Client: The target is a DUF1273 domain-containing protein from Alistipes: MISSLHTSVAFTGHRTYGGQAAEALCAVVRRLHARGCRTFLCGMAVGFDLAAAEAVVACRQELPDIALVAVIPFEGQERGFSAADRERYARVRAAADSEVVLLPAYRPGCYALRNDYLVDRASVVVAWYDGSPGGTRYTVRRALRRGREVVGLCPRSPLPASAPTLF

The starting binder is: EEEEEEYDDEDVFDMVSSDVTGSELGKYFKELLKSKGFEYLKEAARKFLRGEISEKEFLEIIRKFAQ

Predicted complex (target, then binder):
């Protein structure tokens, strides 16, 4: 029953992600599972977050002991999504093994609150990060400051050479 | 201080950018990396994130700076 930092993984990535890392997402979930990771936390934004969550759900067929945790910044986050992305969000949220809804409604700073929640509860952060400013840069910078392992999937990523774990 | 002052200016910029993505306000924040105007706007950004000023009030501050 103990939720362990050491077996938990978070995802962060740009809302503009277009599907480039679909195979790498599956591969990284399998690799982290082989290392003992079981809990996968997703912030549920459009783009990389939803793609990563979908990859975890698909991987459950092969790896039935992994869990998806939907970490939602506020109830109704999906109201601003396109119709297609709202459908993806609804399917992923329904498929998630559990969810955390941080706030009852939008307020300024809610996305950073969600990002802080992810970094505080994961030893590994898997990122689709190309160096551009925004919530993904915030999360990657915080992960590095907190000593989390950061695994970058974007080829253009400026992630530091020391991002991986000591092992 | 640790919790009250833990966000540096780049974090504050990225936090606001996340909140305002796709809006007219967000476009101004994308341009601030190329100008020295962020020094003036960073305190307003922190107030916005704390809920001390509204989005409308924040936009008015930006408009005055952009003149």
């Amino acid at each position: 029953m103990i939720s362990s930092l050491h077996t938990s993984v978070a995802f962060t990535g740009h809302r503009t992600y277009g599907g480039q890392a679909a195979e790498a997402l599956c591969a990284v979930v399998r690799r982290l599972h082989a290392r003992g990771c079981r809990t996968f936390l997703c912030g549920m934004a459009v783009g990389f977050d939803l793609a990563a969550a979908e990859a975890v759900v698909a991987c459950r067929q092969e790896l039935p002991d992994i869990a998806l945790v939907a970490v939602i910044p506020f109830e109704g986050q999906e109201r601003g999504f396109s119709a297609a992305d709202r459908e993806r969000y609804a399917r992923v949220r329904a498929a998630a093994d559990s969810e955390v809804v941080l706030l009852p409604a939008y307020r300024p700073g809610c996305y950073a609150l969600r990002n802080d929640y992810l970094v505080d509860r994961a030893s590994v952060v898997v990122a689709w990060y190309d160096g551009s400013p925004g919530g993904t840069r915030y999360t990657v910078r915080r992960a590095l400051r907190r000593g989390r392992e950061v695994v970058g999937l974007c080829p253009r990523s400026p992630l530091p050479a020391s991002a991986p774990t000591l092992f | 201080e640790e919790e009250e002052e833990e966000y540096d200016d780049e974090d504050v910029f990225d936090m606001v950018s996340s909140d305002v993505t796709g809006s007219e306000l967000g476009k101004y924040f994308k341009e601030l990396l190329k100008s020295k105007g962020f020094e003036y706007l960073k305190e307003a950004a922190r107030k916005f994130l704390r809920g001390e000023i509204s989005e409308k009030e924040f936009l008015e501050i930006i408009r005055k700076f952009a003149q």

Consultant: Every structure and binding outcome here is a computed prediction, not a measurement.

Client: Binder Glu2, in a loop, has no lasting target contact. True or false: changing glutamate 2 to phenylalanine makes little predicted difference to binding.

Consultant: False; predicted binding deteriorates sharply. No reliable bound structure emerges, which the contacts don't explain. The starting binder remains the parent sequence.

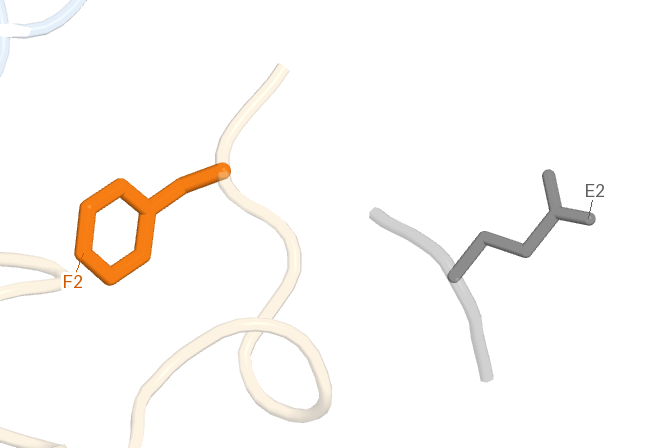
Glutamate 2 to phenylalanine, overlaid on the parent pose, with the old side chain gray, the new orange, and no target residue (otherwise blue) near enough to show. In every panel, a dashed line is a polar contact in that particular model; the text counts only contacts that most of the models share.

Client: In binder helix 1, Glu10 forms salt bridges with target Arg137 and Arg141, while Asp11 pairs with Arg141 and Arg145 and rests against Tyr138. What's the predicted effect of glutamate 10 to arginine with aspartate 11 to serine?

Consultant: Strongly negative, with no dependable pose. Removing two acids and adding a positive charge probably clashes with this arginine-rich helix, though the substitutions can't be judged separately.

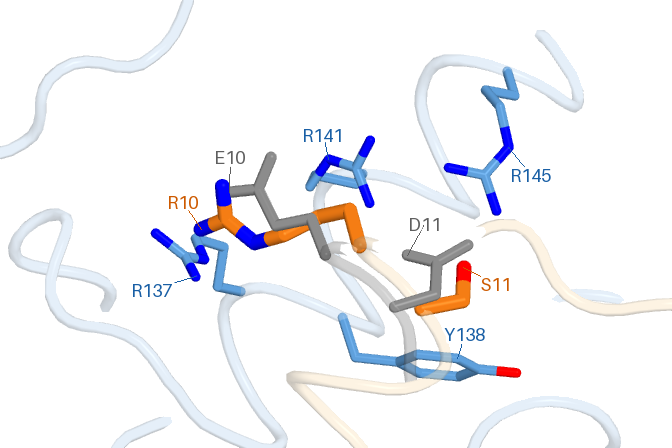
Glutamate 10 to arginine and aspartate 11 to serine, overlaid on the parent pose beside target Arg137, Tyr138, Arg141 and Arg145.

Client: Binder Ser17 grazes target Gly134, and Tyr28 in helix 2 makes no steady contact. Following serine 17 to alanine and tyrosine 28 to glutamate, how does the design compare?

Consultant: It is predicted to bind better and becomes the parent sequence. Both positions keep their limited involvement, but binder Ser18 trades its contacts with target Tyr111 and Gly135 for a hydrogen bond to Arg15. That rearrangement may help; neither substitution can be singled out.

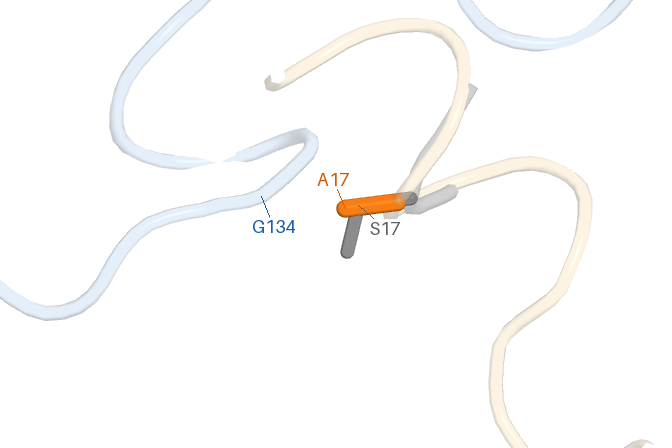
Serine 17 to alanine, beside target Gly134.

Client: Binder Thr21, in a loop, brushes target Arg15, while Ser35 in helix 2 has no regular partner. With threonine 21 to aspartate and serine 35 to alanine, is binding less or more avid?

Consultant: More avid, by prediction, and both carry forward. Asp21 lies against Arg15 and forms a salt bridge, while Ala35 stays uninvolved. The new charge pair is the likelier cause, though it isn't tested alone.

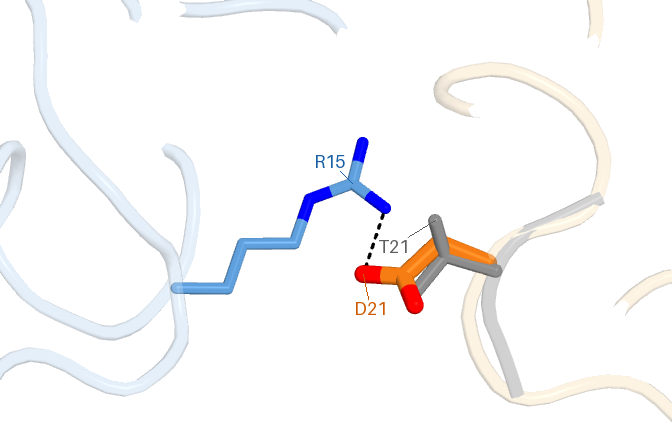
Threonine 21 to aspartate, beside target Arg15.

Client: Binder Asp8, in a loop, pairs with target Arg141, and Met15 in helix 1 nestles against Ala112 and Tyr138. Verdict on aspartate 8 to glutamine with methionine 15 to tryptophan?

Consultant: Highly detrimental in the prediction, which yields no trustworthy pose. Glutamine lacks the charge for the salt bridge, and tryptophan may be too bulky where flexible methionine fits. Either or both could be responsible.

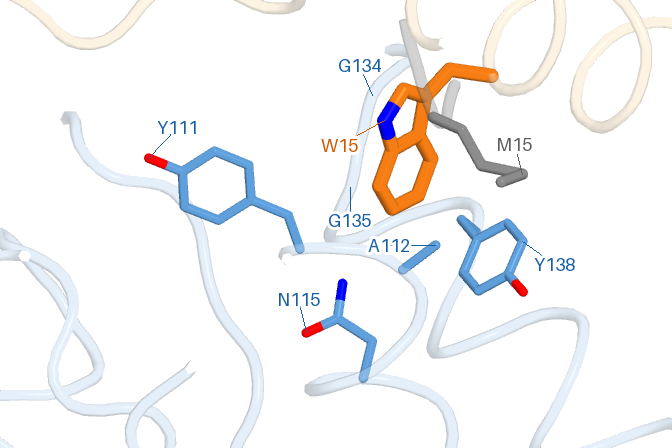
Methionine 15 to tryptophan, among target residues including Tyr111, Ala112 and Tyr138.

Client: Binder Leu49, in helix 3, lightly touches target Pro108 and Gly109. Weaker or stronger with leucine 49 to phenylalanine?

Consultant: Much weaker, as modelled. Phe49 presses against Gly109, the binder shifts, and its Asp19 loses packing with Pro108. The rigid ring may not fit beside this loop.

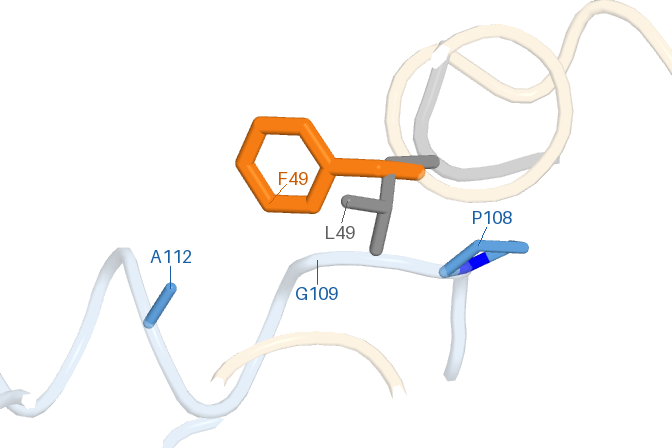
Leucine 49 to phenylalanine, near target Pro108, Gly109 and Ala112.

Client: Binder Asp14, in helix 1, sits against target Pro133, Gly134, Arg137 and Tyr138, hydrogen-bonding to the Gly134 backbone and pairing with Arg137. True or false: aspartate 14 to glutamate changes predicted binding very little.

Consultant: False; predicted binding deteriorates greatly. The hydrogen bond and salt bridge survive, but packing against Gly134 goes. Since the charge is unchanged, this snug site probably needs the shorter side chain.

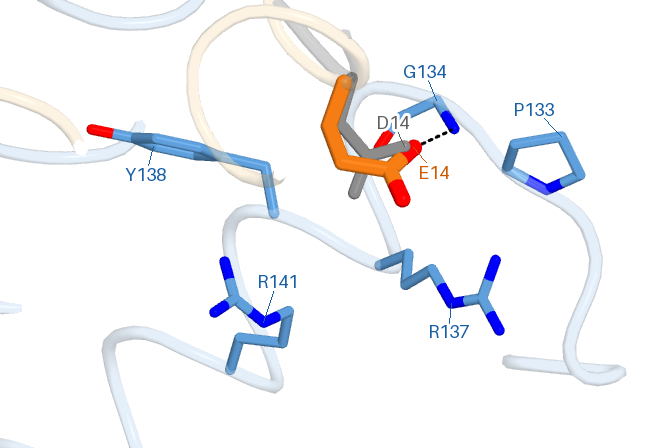
Aspartate 14 to glutamate, with target Pro133, Gly134, Arg137, Tyr138 and Arg141.

Client: Next door, binder Phe13 leans on target Pro133. What's the predicted effect of phenylalanine 13 to glutamate?

Consultant: Positive. Glu13 gives up the proline contact for a salt bridge with Arg137, suggesting that complementary charge is worth more here than aromatic packing. This becomes the parent sequence.

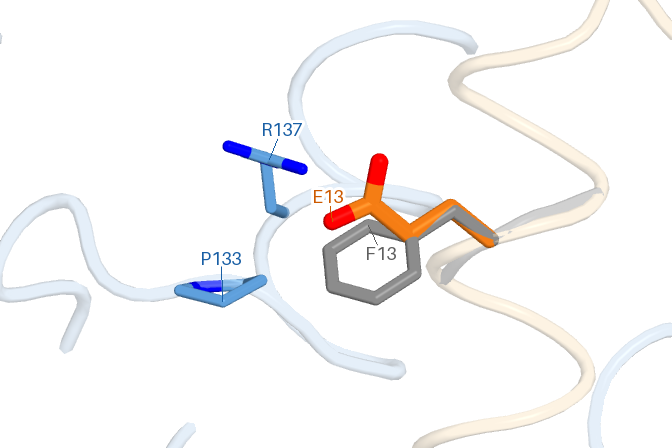
Phenylalanine 13 to glutamate, near target Pro133 and Arg137.

Client: In this new parent, Leu49 still skims target Pro108 and Gly109. Following leucine 49 to phenylalanine here, how does the design compare?

Consultant: It is predicted to bind far worse. The ring again meets Gly109, so the poor fit seems to persist in this background.

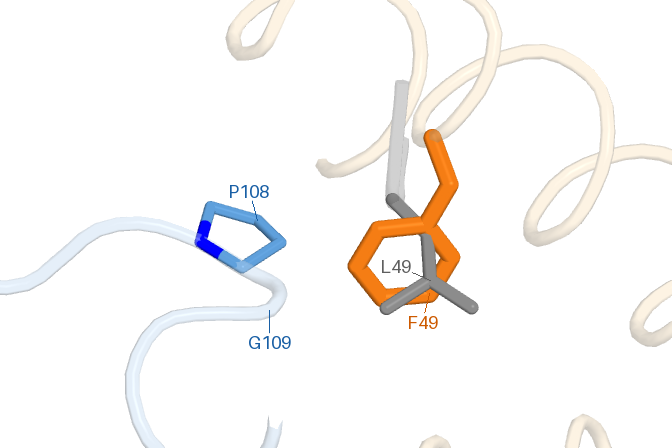
Leucine 49 to phenylalanine, with the parent overlaid on the new pose, near target Pro108 and Gly109.

Client: Binder Glu2 still lacks a partner, while Tyr7, in the same loop, hydrogen-bonds to target Asp116 and lies against Tyr138. Does glutamate 2 to phenylalanine with tyrosine 7 to lysine bind less or more avidly?

Consultant: More avidly, the prediction says, and both join the parent sequence. Lys7 forms a salt bridge with Asp116 and a hydrogen bond to Tyr138, which plausibly outweigh repulsion from nearby Arg142. Phe2 makes no steady contact. Its earlier failure evidently depends on context, and lysine can't be given sole credit.

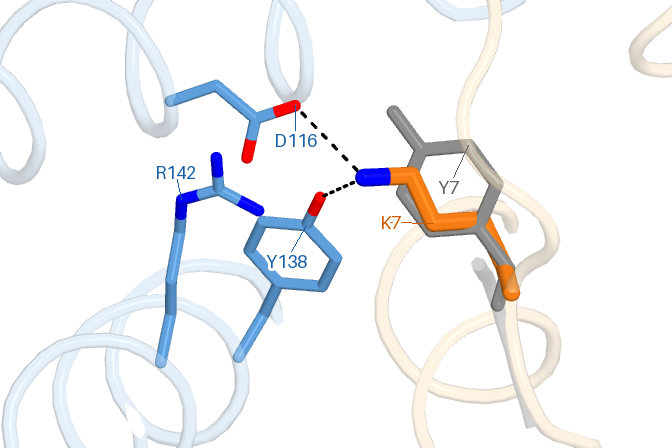
Tyrosine 7 to lysine, with target Asp116, Tyr138 and Arg142.

Client: Binder Ser18, in helix 1, hydrogen-bonds to target Arg15 through both backbone and side chain. Verdict on serine 18 to tryptophan?

Consultant: Detrimental to predicted binding. Trp18 reaches target Tyr111, Ala112, Asn115, Gly135 and Tyr138, and binder Leu49 settles against Pro108. However, the hydrogen bonds disappear, and binder Asp21 no longer packs against Arg15. The added bulk probably costs more than its contacts return.

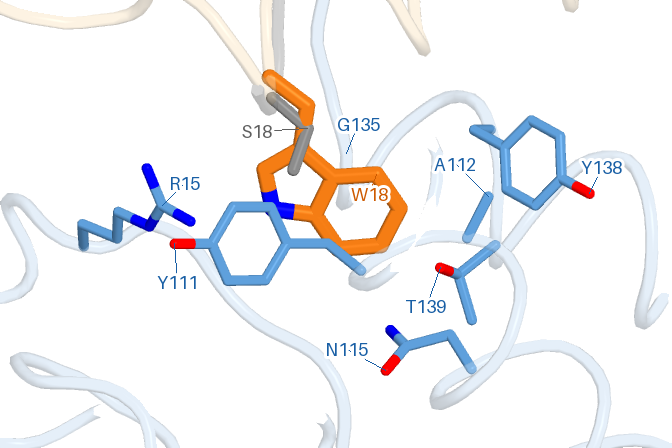
Serine 18 to tryptophan, among target residues including Arg15, Tyr111, Ala112, Asn115 and Tyr138.

Client: Binder Glu52 sits in a loop without a steady target partner. Weaker or stronger with glutamate 52 to aspartate?

Consultant: Neither; predicted binding is about the same. Asp52 keeps the charge and is equally uninvolved, so the parent sequence stays.

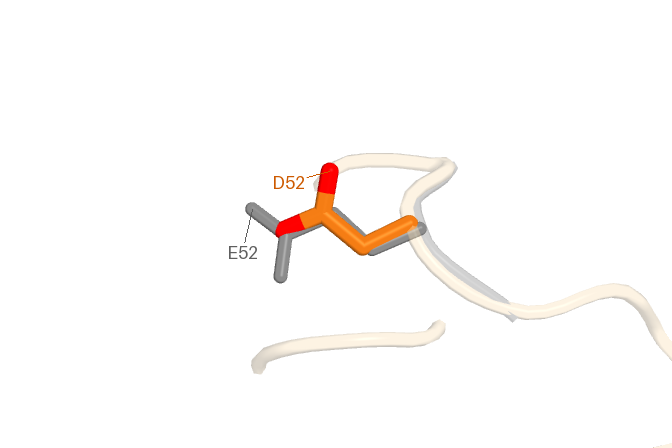
Glutamate 52 to aspartate, with no target residue near enough to show.

Client: Binder Glu10 now packs and pairs with target Arg141, and Ser18 bonds to Arg15. True or false: glutamate 10 to alanine with serine 18 to alanine changes predicted binding very little.

Consultant: True, and the parent sequence is retained. Ala10 only grazes Arg141, Ala18 brushes Tyr111 and Gly135, and binder Asp21 loses its packing on Arg15. The lost bonds seem dispensable, perhaps because other binder acids still pair with both arginines.

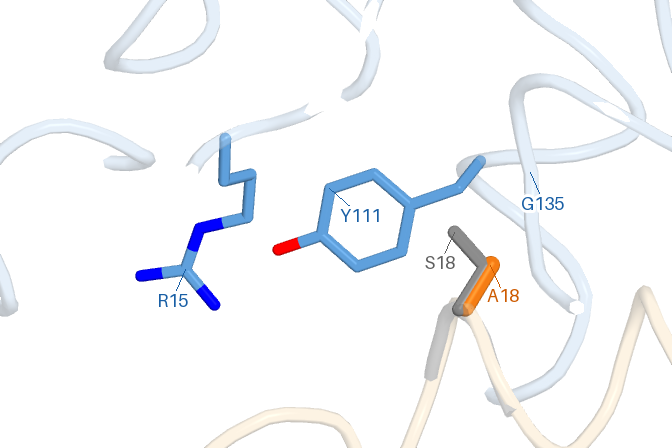
Serine 18 to alanine, near target Arg15, Tyr111 and Gly135.

Client: Back to binder Leu49, at the edge of target Pro108 and Gly109. What's the predicted effect of leucine 49 to lysine?

Consultant: Strongly negative. Lys49 holds no target contact, and the binder moves. Its Glu24, Glu55 and Leu59 find target Gly80, Arg107 and Pro108, respectively, but the salt bridges from Glu5 to Arg142 and Asp21 to Arg15 break. Given the phenylalanine results, leucine's shape and hydrophobicity may help seat the binder.

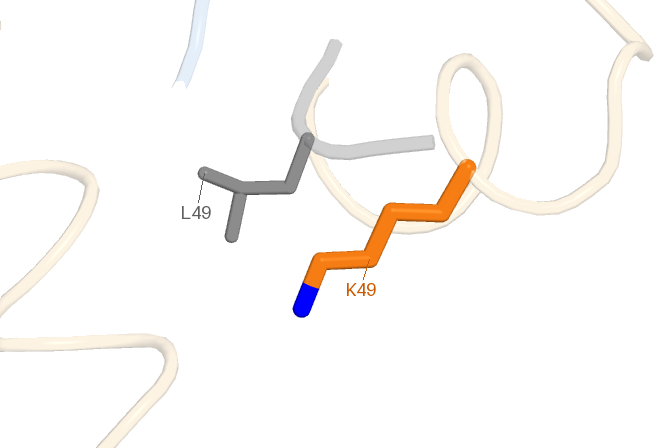
Leucine 49 to lysine, with the parent overlaid on the new pose and no target residue near enough to show.

Client: Binder Ser18 bonds to target Arg15, while Gly51, in a loop, has no lasting contact. Following serine 18 to alanine and glycine 51 to lysine, how does the design compare?

Consultant: It is predicted to bind comparably, so neither is kept. Ala18 merely skims Arg15, Tyr111 and Gly135. Lys51 lies against target Arg107 and Pro108, and binder Phe2 and Leu49 gain packing on those two, respectively. The extra contacts bring no evident net benefit.

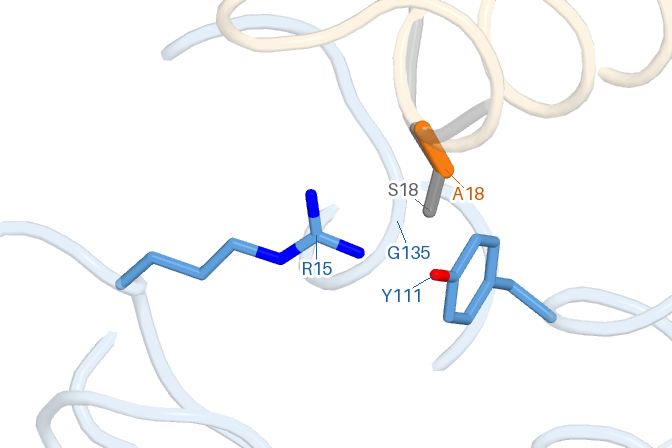
Serine 18 to alanine from the design with Lys51, near target Arg15, Tyr111 and Gly135.

Client: Binder Glu39, in helix 3, has no steady partner. Does glutamate 39 to aspartate, with serine 18 to alanine at the Arg15 contact, bind less or more avidly?

Consultant: About equally, as computed, so the parent sequence stands. Asp39 stays uninvolved, and Ala18 again only brushes Arg15, Tyr111 and Gly135. Smallness seems to matter more at position 18 than hydrogen bonding.

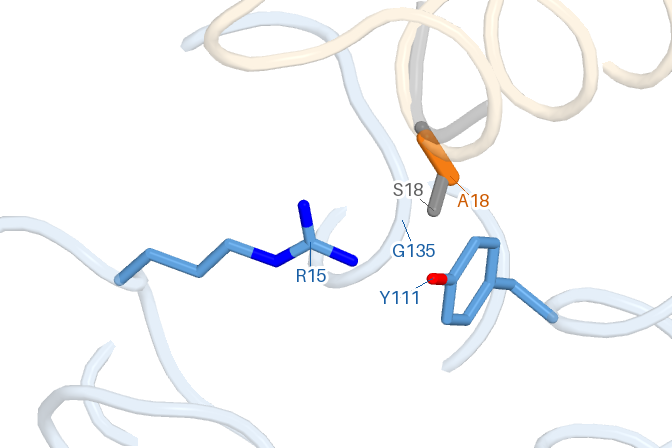
Serine 18 to alanine from the design with Asp39, near target Arg15, Tyr111 and Gly135.

Client: Which design is best overall?

Consultant: The one carrying Phe2, Lys7, Glu13, Ala17, Asp21, Glu28 and Ala35. It has a confidently modelled interface and far better predicted binding than the start: EFEEEEKDDEDVEDMVASDVDGSELGKEFKELLKAKGFEYLKEAARKFLRGEISEKEFLEIIRKFAQ

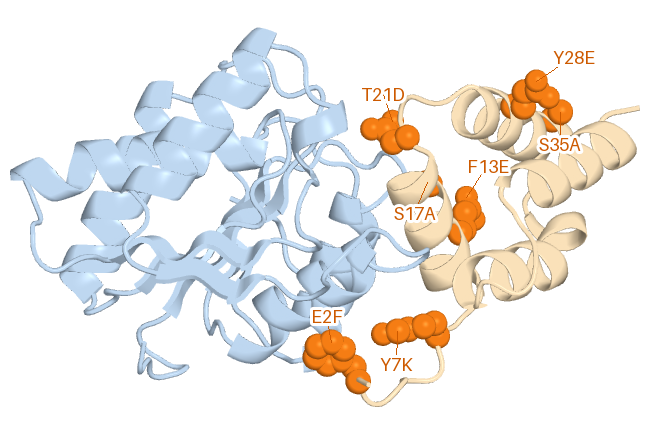
The final complex, with the target pale blue, the binder pale orange, and side chains differing from the start as orange spheres.

Client: What does this target want from a binder?

Consultant: The predictions favor acids facing its arginines: binder Glu5 at Arg142 and Arg146, Asp8 at Arg141, Asp11 at Arg141 and Arg145, Glu13 and Asp14 at Arg137, and Asp21 at Arg15. Lys7 suits the target's acidic Asp116. Binder Met15 against Ala112 and Tyr138, Phe48 against Pro108, and Asp19 bonding to Tyr106 and the Gly109 backbone complete the interface, though their individual worth is untested.

They also favor short aspartate at 14, leucine at 49 and a small residue at 18, while position 10 appears to tolerate alanine. Avoid lengthening Asp14, tryptophan at 18, and phenylalanine or lysine at 49. The paired designs also caution against stripping several acids from the arginine-facing side or adding bulk at 15.